# Mutating a minibinder against a carrier domain-containing protein from the PVC group

Target sequence: MDENIEQQIKEMIVERLFLKIKPQDMENDKGLIDVYGIDSFNIMEIVVGLEELYGITIKPGEFKLSNFKTVGTIAEFVRSKKK

Starting binder: SEEELERERRRVLRRLRRLAREVREVVGEAGVEDERIRELFREIEELLQEIEQARSLDEIFELHIAVLYLLRKIARRVVEIVLRRHHRRRRRRR

This is the structural model for those sequences.
Amino acid sequence: MDENIEQQIKEMIVERLFLKIKPQDMENDKGLIDVYGIDSFNIMEIVVGLEELYGITIKPGEFKLSNFKTVGTIAEFVRSKKK
Amino acid sequence: SEEELERERRRVLRRLRRLAREVREVVGEAGVEDERIRELFREIEELLQEIEQARSLDEIFELHIAVLYLLRKIARRVVEIVLRRHHRRRRRRR
Repeated sequence: MDENIEQQIKEMIVERLFLKIKPQDMENDKGLIDVYGIDSFNIMEIVVGLEELYGITIKPGEFKLSNFKTVGTIAEFVRSKKK
Repeated sequence: SEEELERERRRVLRRLRRLAREVREVVGEAGVEDERIRELFREIEELLQEIEQARSLDEIFELHIAVLYLLRKIARRVVEIVLRRHHRRRRRRR
């Protein structure tokens, strides 16, 4: 499995959402909503971006904040889906 | 707070219902009849009802994401059907 999942997720998020920060400046454990100001539309875009990037399917029932709170939790979720 | 919860519920439902109407209009204008699209709208209606009953801001936020995702799926499916229909018409004319 790709050990750079966190970095790939950061790059996808910054590019897809047009954030004004560099991917290297995103921290794995900081809240996407409360630190980076990411809203529901942005989370939907992240979900779609993950499906495209990793060839996985994410179901609406999996749209839990515990899965998408931080880059770290997203990476854990992606790793669980790729198995 | 309960006031904050009700304010957010109304805001989210208003926005999502407007978007759903706009997507329904696109489906109608395209003349698309598709069972998967009908299923997706039924799922959206169920999620909107869940927002009506939601007991937390987190729950509303999660449901908001789910509805947006399904609406995007409908929009993509309409485009796919229209493009496939368009290609068939060009071939038949030949």

Nothing here is measured in a lab: every structure and every effect is a computed prediction.

## Mutant 1: R76→M

Binder R76, on helix 3, makes no consistent contact with the target. After R76→M, predicted affinity is about level with that of the starting binder, which remains the working design. Methionine finds no partner either, which probably explains the tie.

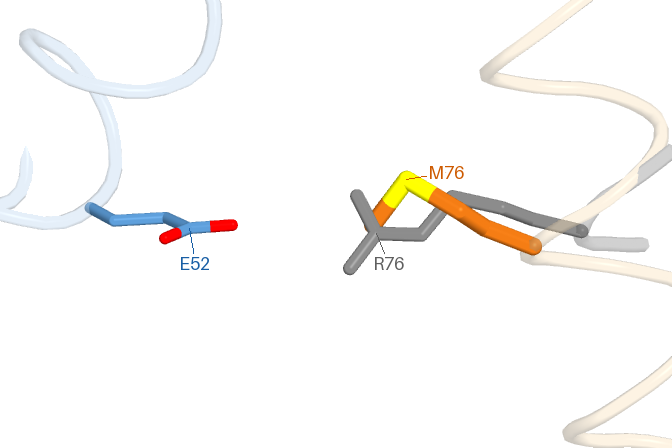
R76→M near target E52, with the old side chain in gray, the new one in orange and target residues in blue. The close-ups each come from a single predicted structure, whose polar contacts are dashed; the discussion ignores those that don't recur across predictions.

## Mutant 2: E62→D

Binder E62, on helix 3, rests against target K64 and L65 and hydrogen-bonds to the L65 backbone. With the working design as the baseline, E62→D sharply lowers predicted affinity. The mutant cannot be placed reliably on the target. Aspartate keeps the charge but is one carbon shorter, so reaching that target loop likely matters.

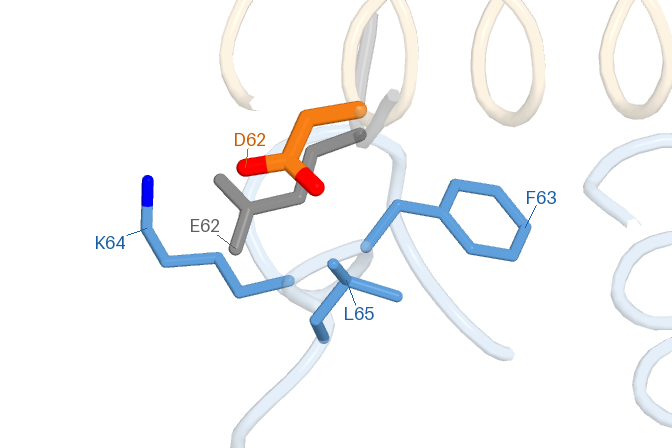
E62→D beside target F63, K64 and L65.

## Mutant 3: V67→A and R72→K

On helix 3, binder V67 has no regular target partner, while R72 touches target V48 and sits near the similarly charged target R16. Together, the mutations are favorable for predicted binding, and both enter the working design.

A67 stays out of the interface. K72 is still near target R16 and V48, but adds contact with target M44 and a salt bridge to target E45. That makes lysine the likelier contributor, though neither mutation is tested alone.

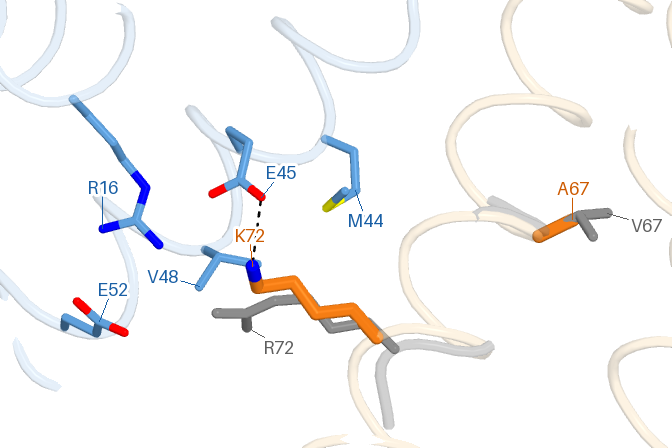
R72→K and V67→A, with target R16, M44, E45, V48 and E52.

## Mutant 4: E62→I and Y69→M

Binder E62 hydrogen-bonds to the target L65 backbone. Y69, further along helix 3, lies against target V47, V48, E51 and F63, hydrogen-bonding to E51 and the I58 backbone. In this binder, the pair greatly reduces modelled binding.

No dependable complex emerges. Isoleucine has no polar tip, and methionine lacks tyrosine's ring and hydroxyl, so either change could be responsible.

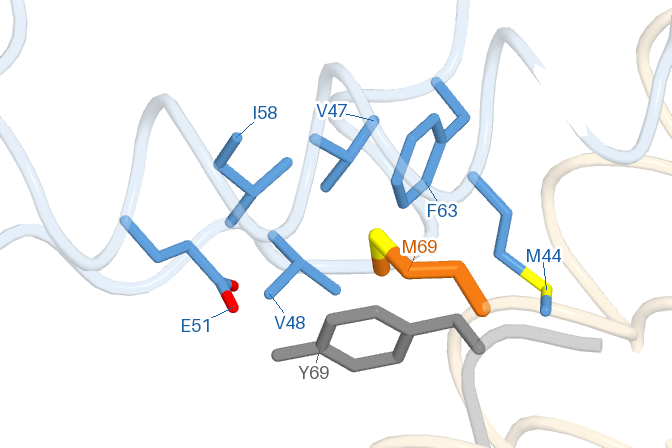
Y69→M among target M44, V47, V48, E51, I58 and F63.

## Mutant 5: A66→L

In the working design, A66 on helix 3 touches target loop residues P60 and F63. Introduced into the binder, A66→L gives improved predicted affinity and is carried forward. Leucine meets the same residues, and its larger nonpolar side chain probably covers their rings more fully than a methyl group can.

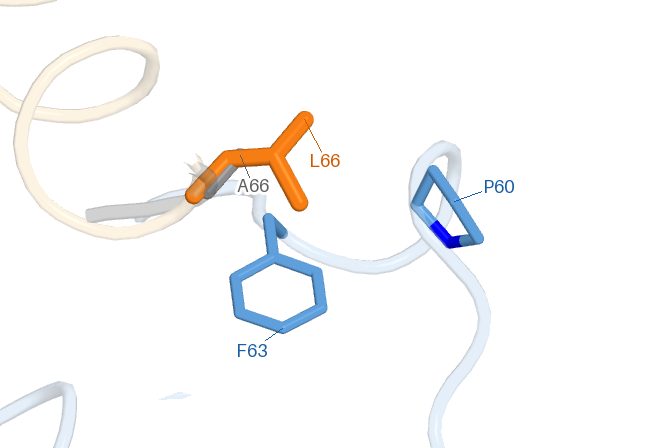
A66→L against target P60 and F63.

## Mutant 6: E62→Q

Binder E62 still contacts target K64 and L65, including the backbone hydrogen bond. Taken on its own, E62→Q appears to strongly disfavor binding in the prediction.

The bound position becomes uncertain. Glutamine has glutamate's length without its charge, which may matter beside the positive target K64. Together with E62→D, this suggests that the site needs both reach and negative charge.

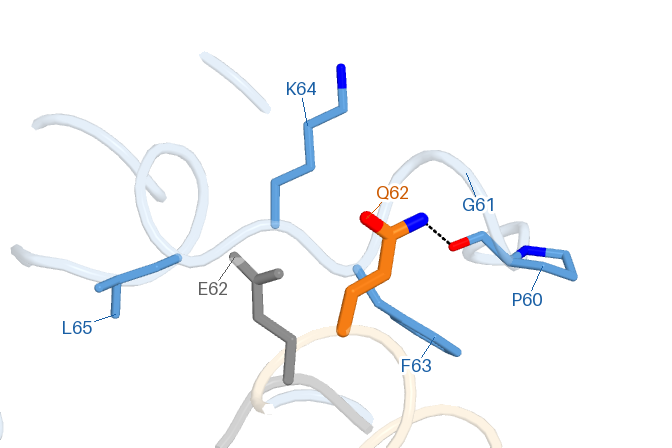
E62→Q with target P60, G61, F63, K64 and L65.

## Mutant 7: I65→L and R76→Y

Binder I65, on helix 3, nestles among target S40, I43, M44 and F63, and binder R76 by now forms a salt bridge with target E52. After both mutations, the binder shows a large predicted loss in affinity relative to the working design.

There is no trustworthy arrangement to inspect. Leucine's different branching may fit the pocket poorly, and tyrosine cannot keep the salt bridge, but the two effects cannot be separated.

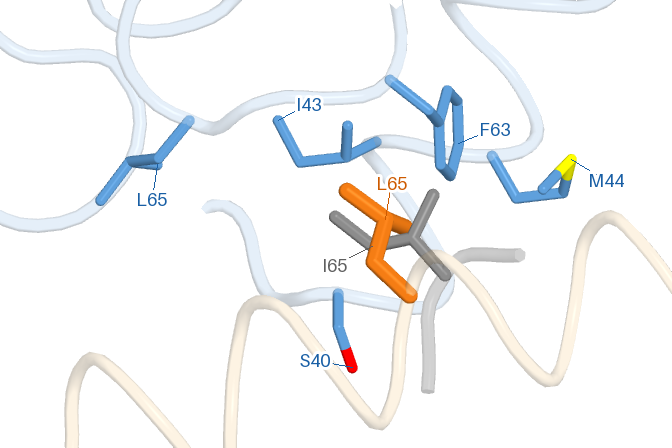
I65→L among target S40, I43, M44, F63 and L65.

## Mutant 8: L68→V

Binder L68, on helix 3, leans on target S40, F41 and M44. Relative to the working design, L68→V lowers computed affinity steeply. The binder no longer docks convincingly. Valine may be too short to reach this patch, and its β-branched shape is also less suited to a helix.

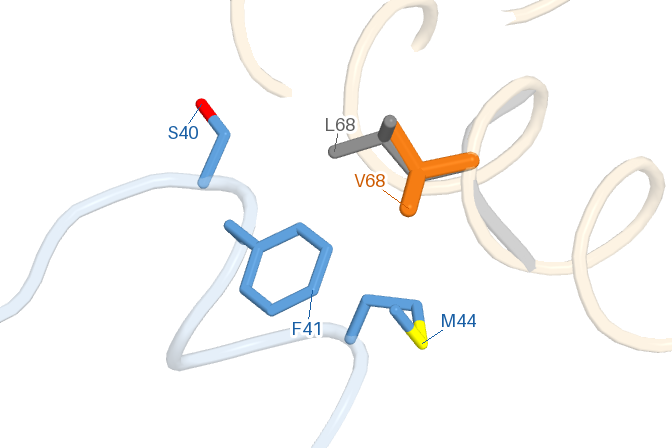
L68→V laid onto the earlier design's pose, with target S40, F41 and M44.

## Mutant 9: F61→H and I65→E

On helix 3, binder F61 touches target I33, D39, S40 and L65, while binder I65 meets target S40, I43, M44 and F63. The combination is predicted to be highly unfavorable for binding.

No clear binding mode results. Both mutations put polar groups against largely greasy surfaces, and burying glutamate's charge is plausibly costly, although the blame cannot be divided.

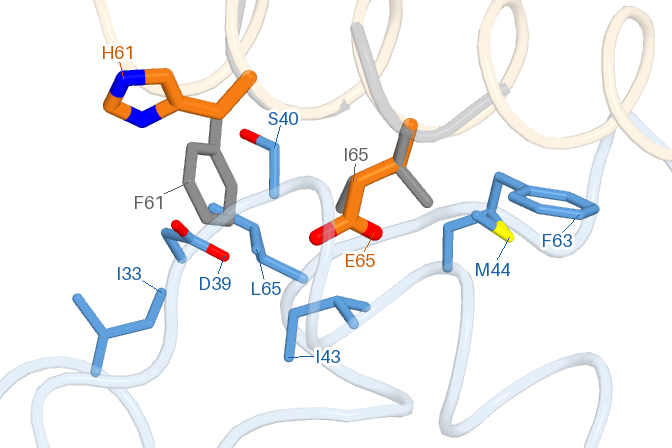
F61→H and I65→E laid onto the earlier design's pose, with target I33, D39, S40, I43, M44, F63 and L65.

## Mutant 10: E62→Q and I65→V

Binder E62 engages target K64 and L65, and binder I65 occupies the pocket of target S40, I43, M44 and F63. In this binder, the two mutations are expected to reduce binding severely.

Q62 keeps the hydrogen bond to the target L65 backbone and touches target F63 and K64. V65 retains isoleucine's partners, while binder D58 loses touch with target L65. These modest shifts hardly explain so large a drop. E62→Q is already damaging alone, so valine's share is unknown.

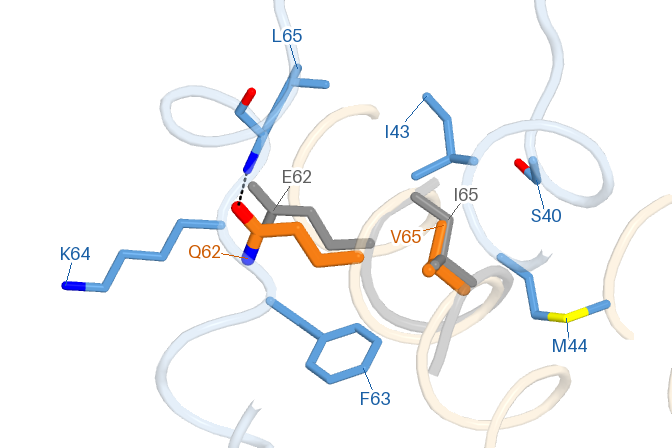
I65→V and E62→Q with target S40, I43, M44, F63, K64 and L65.

## Mutant 11: F61→N and H64→L

Binder F61 covers target I33, D39, S40 and L65, and H64, a turn along helix 3, hydrogen-bonds to target S40. Introduced together, the mutations leave predicted affinity badly compromised.

N61 hydrogen-bonds to target S40 but gives up the ring's packing, while L64 touches S40 without a hydrogen bond. Elsewhere, binder E62 gains contact with target F63, but binder D58 leaves target L65, and binder Y69 no longer lies against target E51 and F63. The whole helix may be seated less well, through either mutation or both.

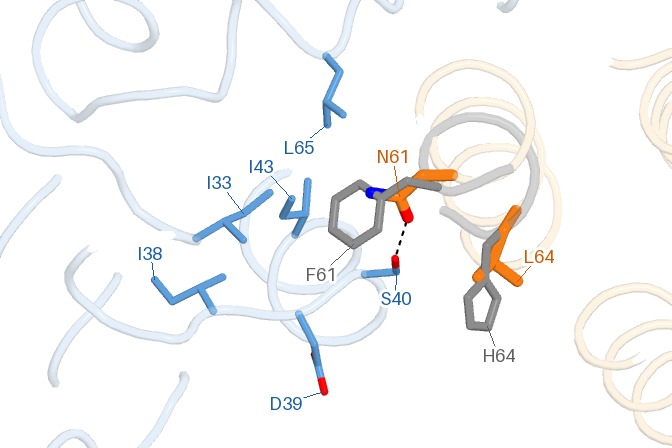
F61→N and H64→L with target I33, I38, D39, S40, I43 and L65.

## Mutant 12: I65→Q

Binder I65 sits between target S40, I43, M44 and F63. By itself, I65→Q appears to weigh heavily against modelled binding. The prediction does not settle on a complex. The likely problem is a polar amide in a mostly hydrophobic pocket, where it would shed water for little return.

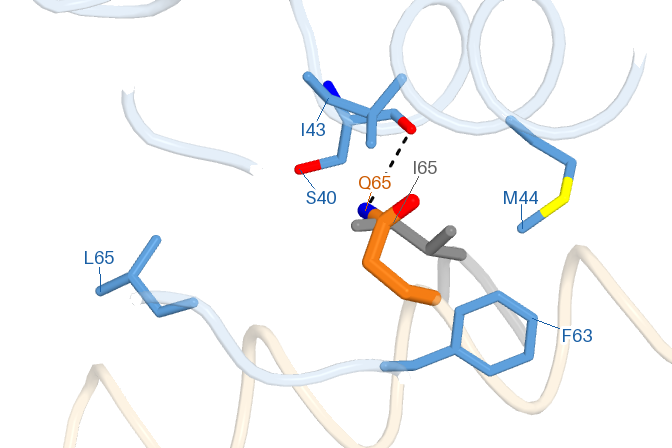
I65→Q among target S40, I43, M44, F63 and L65.

## Mutant 13: H64→E

Binder H64 touches and hydrogen-bonds to target S40. After H64→E, the binder shows a predicted gain in affinity, and the mutation joins the working design.

E64 keeps both interactions, and binder R15 on helix 1 now also hydrogen-bonds to target S40. A carboxylate is a good acceptor for serine, and it may help position R15 as well.

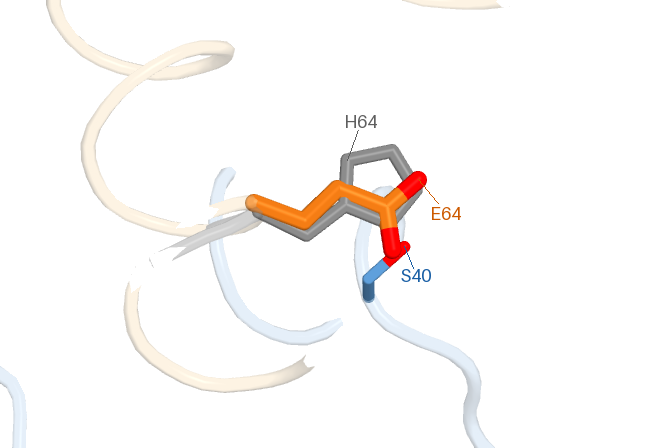
H64→E beside target S40.

## Mutant 14: R14→E and R88→G

Neither binder R14 on helix 1 nor R88 on helix 3 has a lasting target contact. Compared with the working design, the pair keeps predicted affinity near baseline and is not adopted. The new residues also stay clear of the target, which is presumably why even a charge reversal matters little.

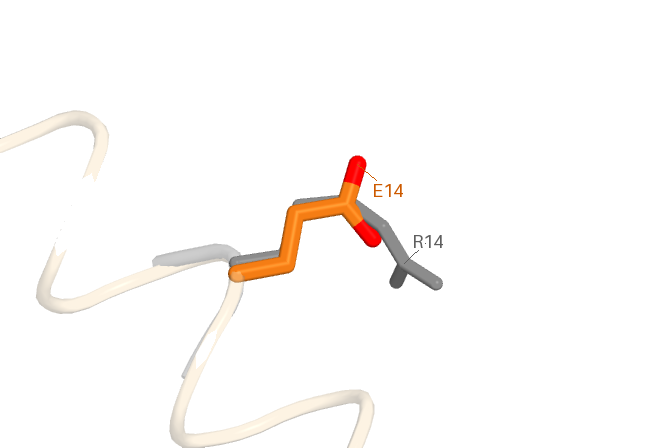
R14→E, with no target residue close enough to draw.

## Mutant 15: L66→F

Binder L66 lies over target P60 and F63. L66→F is unfavorable for computed binding, so leucine stays. Phenylalanine touches the same residues, so the contacts alone do not explain the loss. With alanine also behind leucine, a reasonable inference is that the site prefers a medium-sized side chain to a tiny one or a rigid ring.

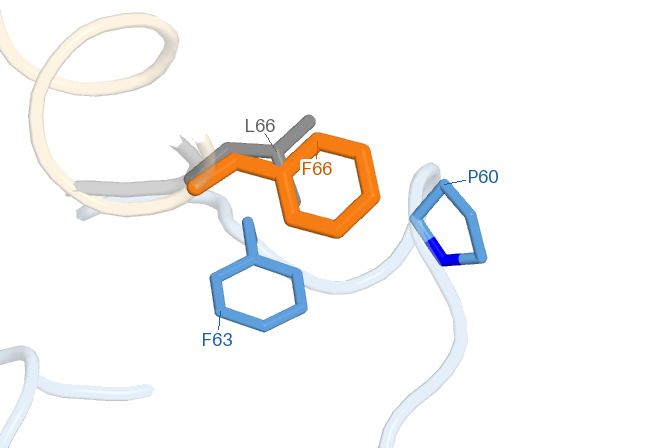
L66→F against target P60 and F63.

## Mutant 16: L68→M

Binder L68 contacts target S40, F41 and M44. In this binder, L68→M does not appreciably alter predicted binding, and the working design keeps leucine. Methionine reaches the same patch. Unlike valine, both residues are fairly long and unbranched at the β-carbon, which may be what this position needs.

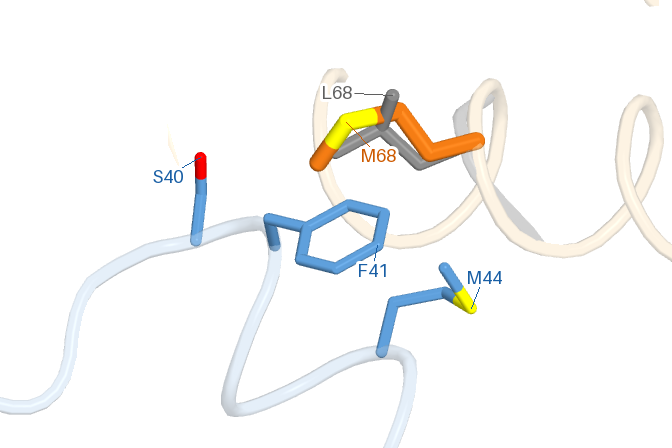
L68→M with target S40, F41 and M44.

## Mutant 17: Q53→K

Binder Q53, on helix 2, has no persistent partner on the target. With Q53→K introduced, predicted affinity is essentially conserved, and the mutation is not kept. Lysine picks up no contact, so its charge is probably too remote to matter.

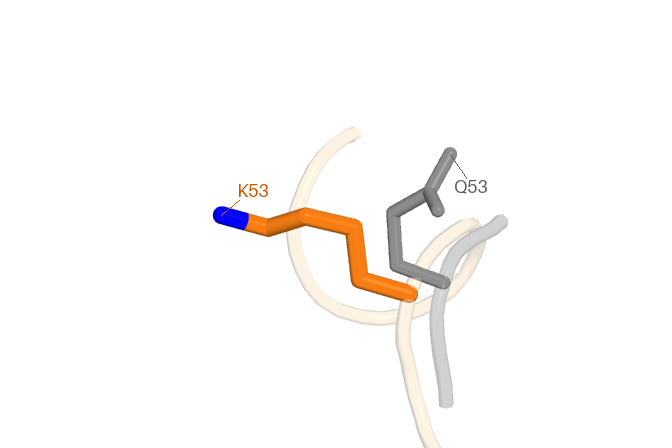
Q53→K, with no target residue near enough to show.

## The resulting design

The best design overall carries H64→E, A66→L, V67→A and R72→K. It is predicted to bind far better than the starting binder, and its interface is modelled with confidence.

Final sequence: SEEELERERRRVLRRLRRLAREVREVVGEAGVEDERIRELFREIEELLQEIEQARSLDEIFELEILALYLLKKIARRVVEIVLRRHHRRRRRRR

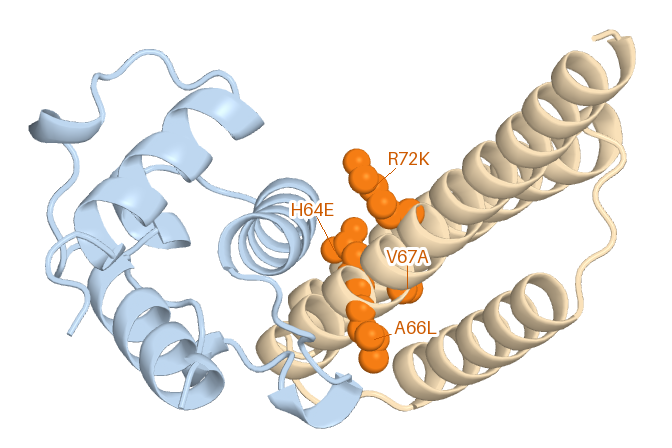
The whole final complex, with the target in pale blue, the binder in pale orange and side chains that differ from the start as orange spheres.

## What this target wants from a binder

The predictions favor a helix with a closely fitted hydrophobic face. Binder F61 spans target I33, I43 and L65, and binder I65 fills the pocket by target I43, M44 and F63. Binder position 66 does best with leucine over target P60 and F63, while position 68 accepts leucine or methionine against target F41 and M44. Binder Y69 adds a ring against target V47 and V48 and a hydrogen bond to target E51. The case for F61 and Y69 is less direct, since each is changed only alongside another residue.

Around that face, the predictions favor well-placed polar groups: glutamate at binder 62 for the target K64–L65 loop, and glutamate at binder 64, joined by R15, for target S40. Binder K72 and R76 form salt bridges to target E45 and E52, respectively, though neither bridge is tested in isolation.

The binder changes to avoid, by these predictions, are shortening or neutralizing E62, making position 65 polar, shrinking L68 to valine and enlarging L66 to phenylalanine. Mutations confined to positions away from the interface make little predicted difference.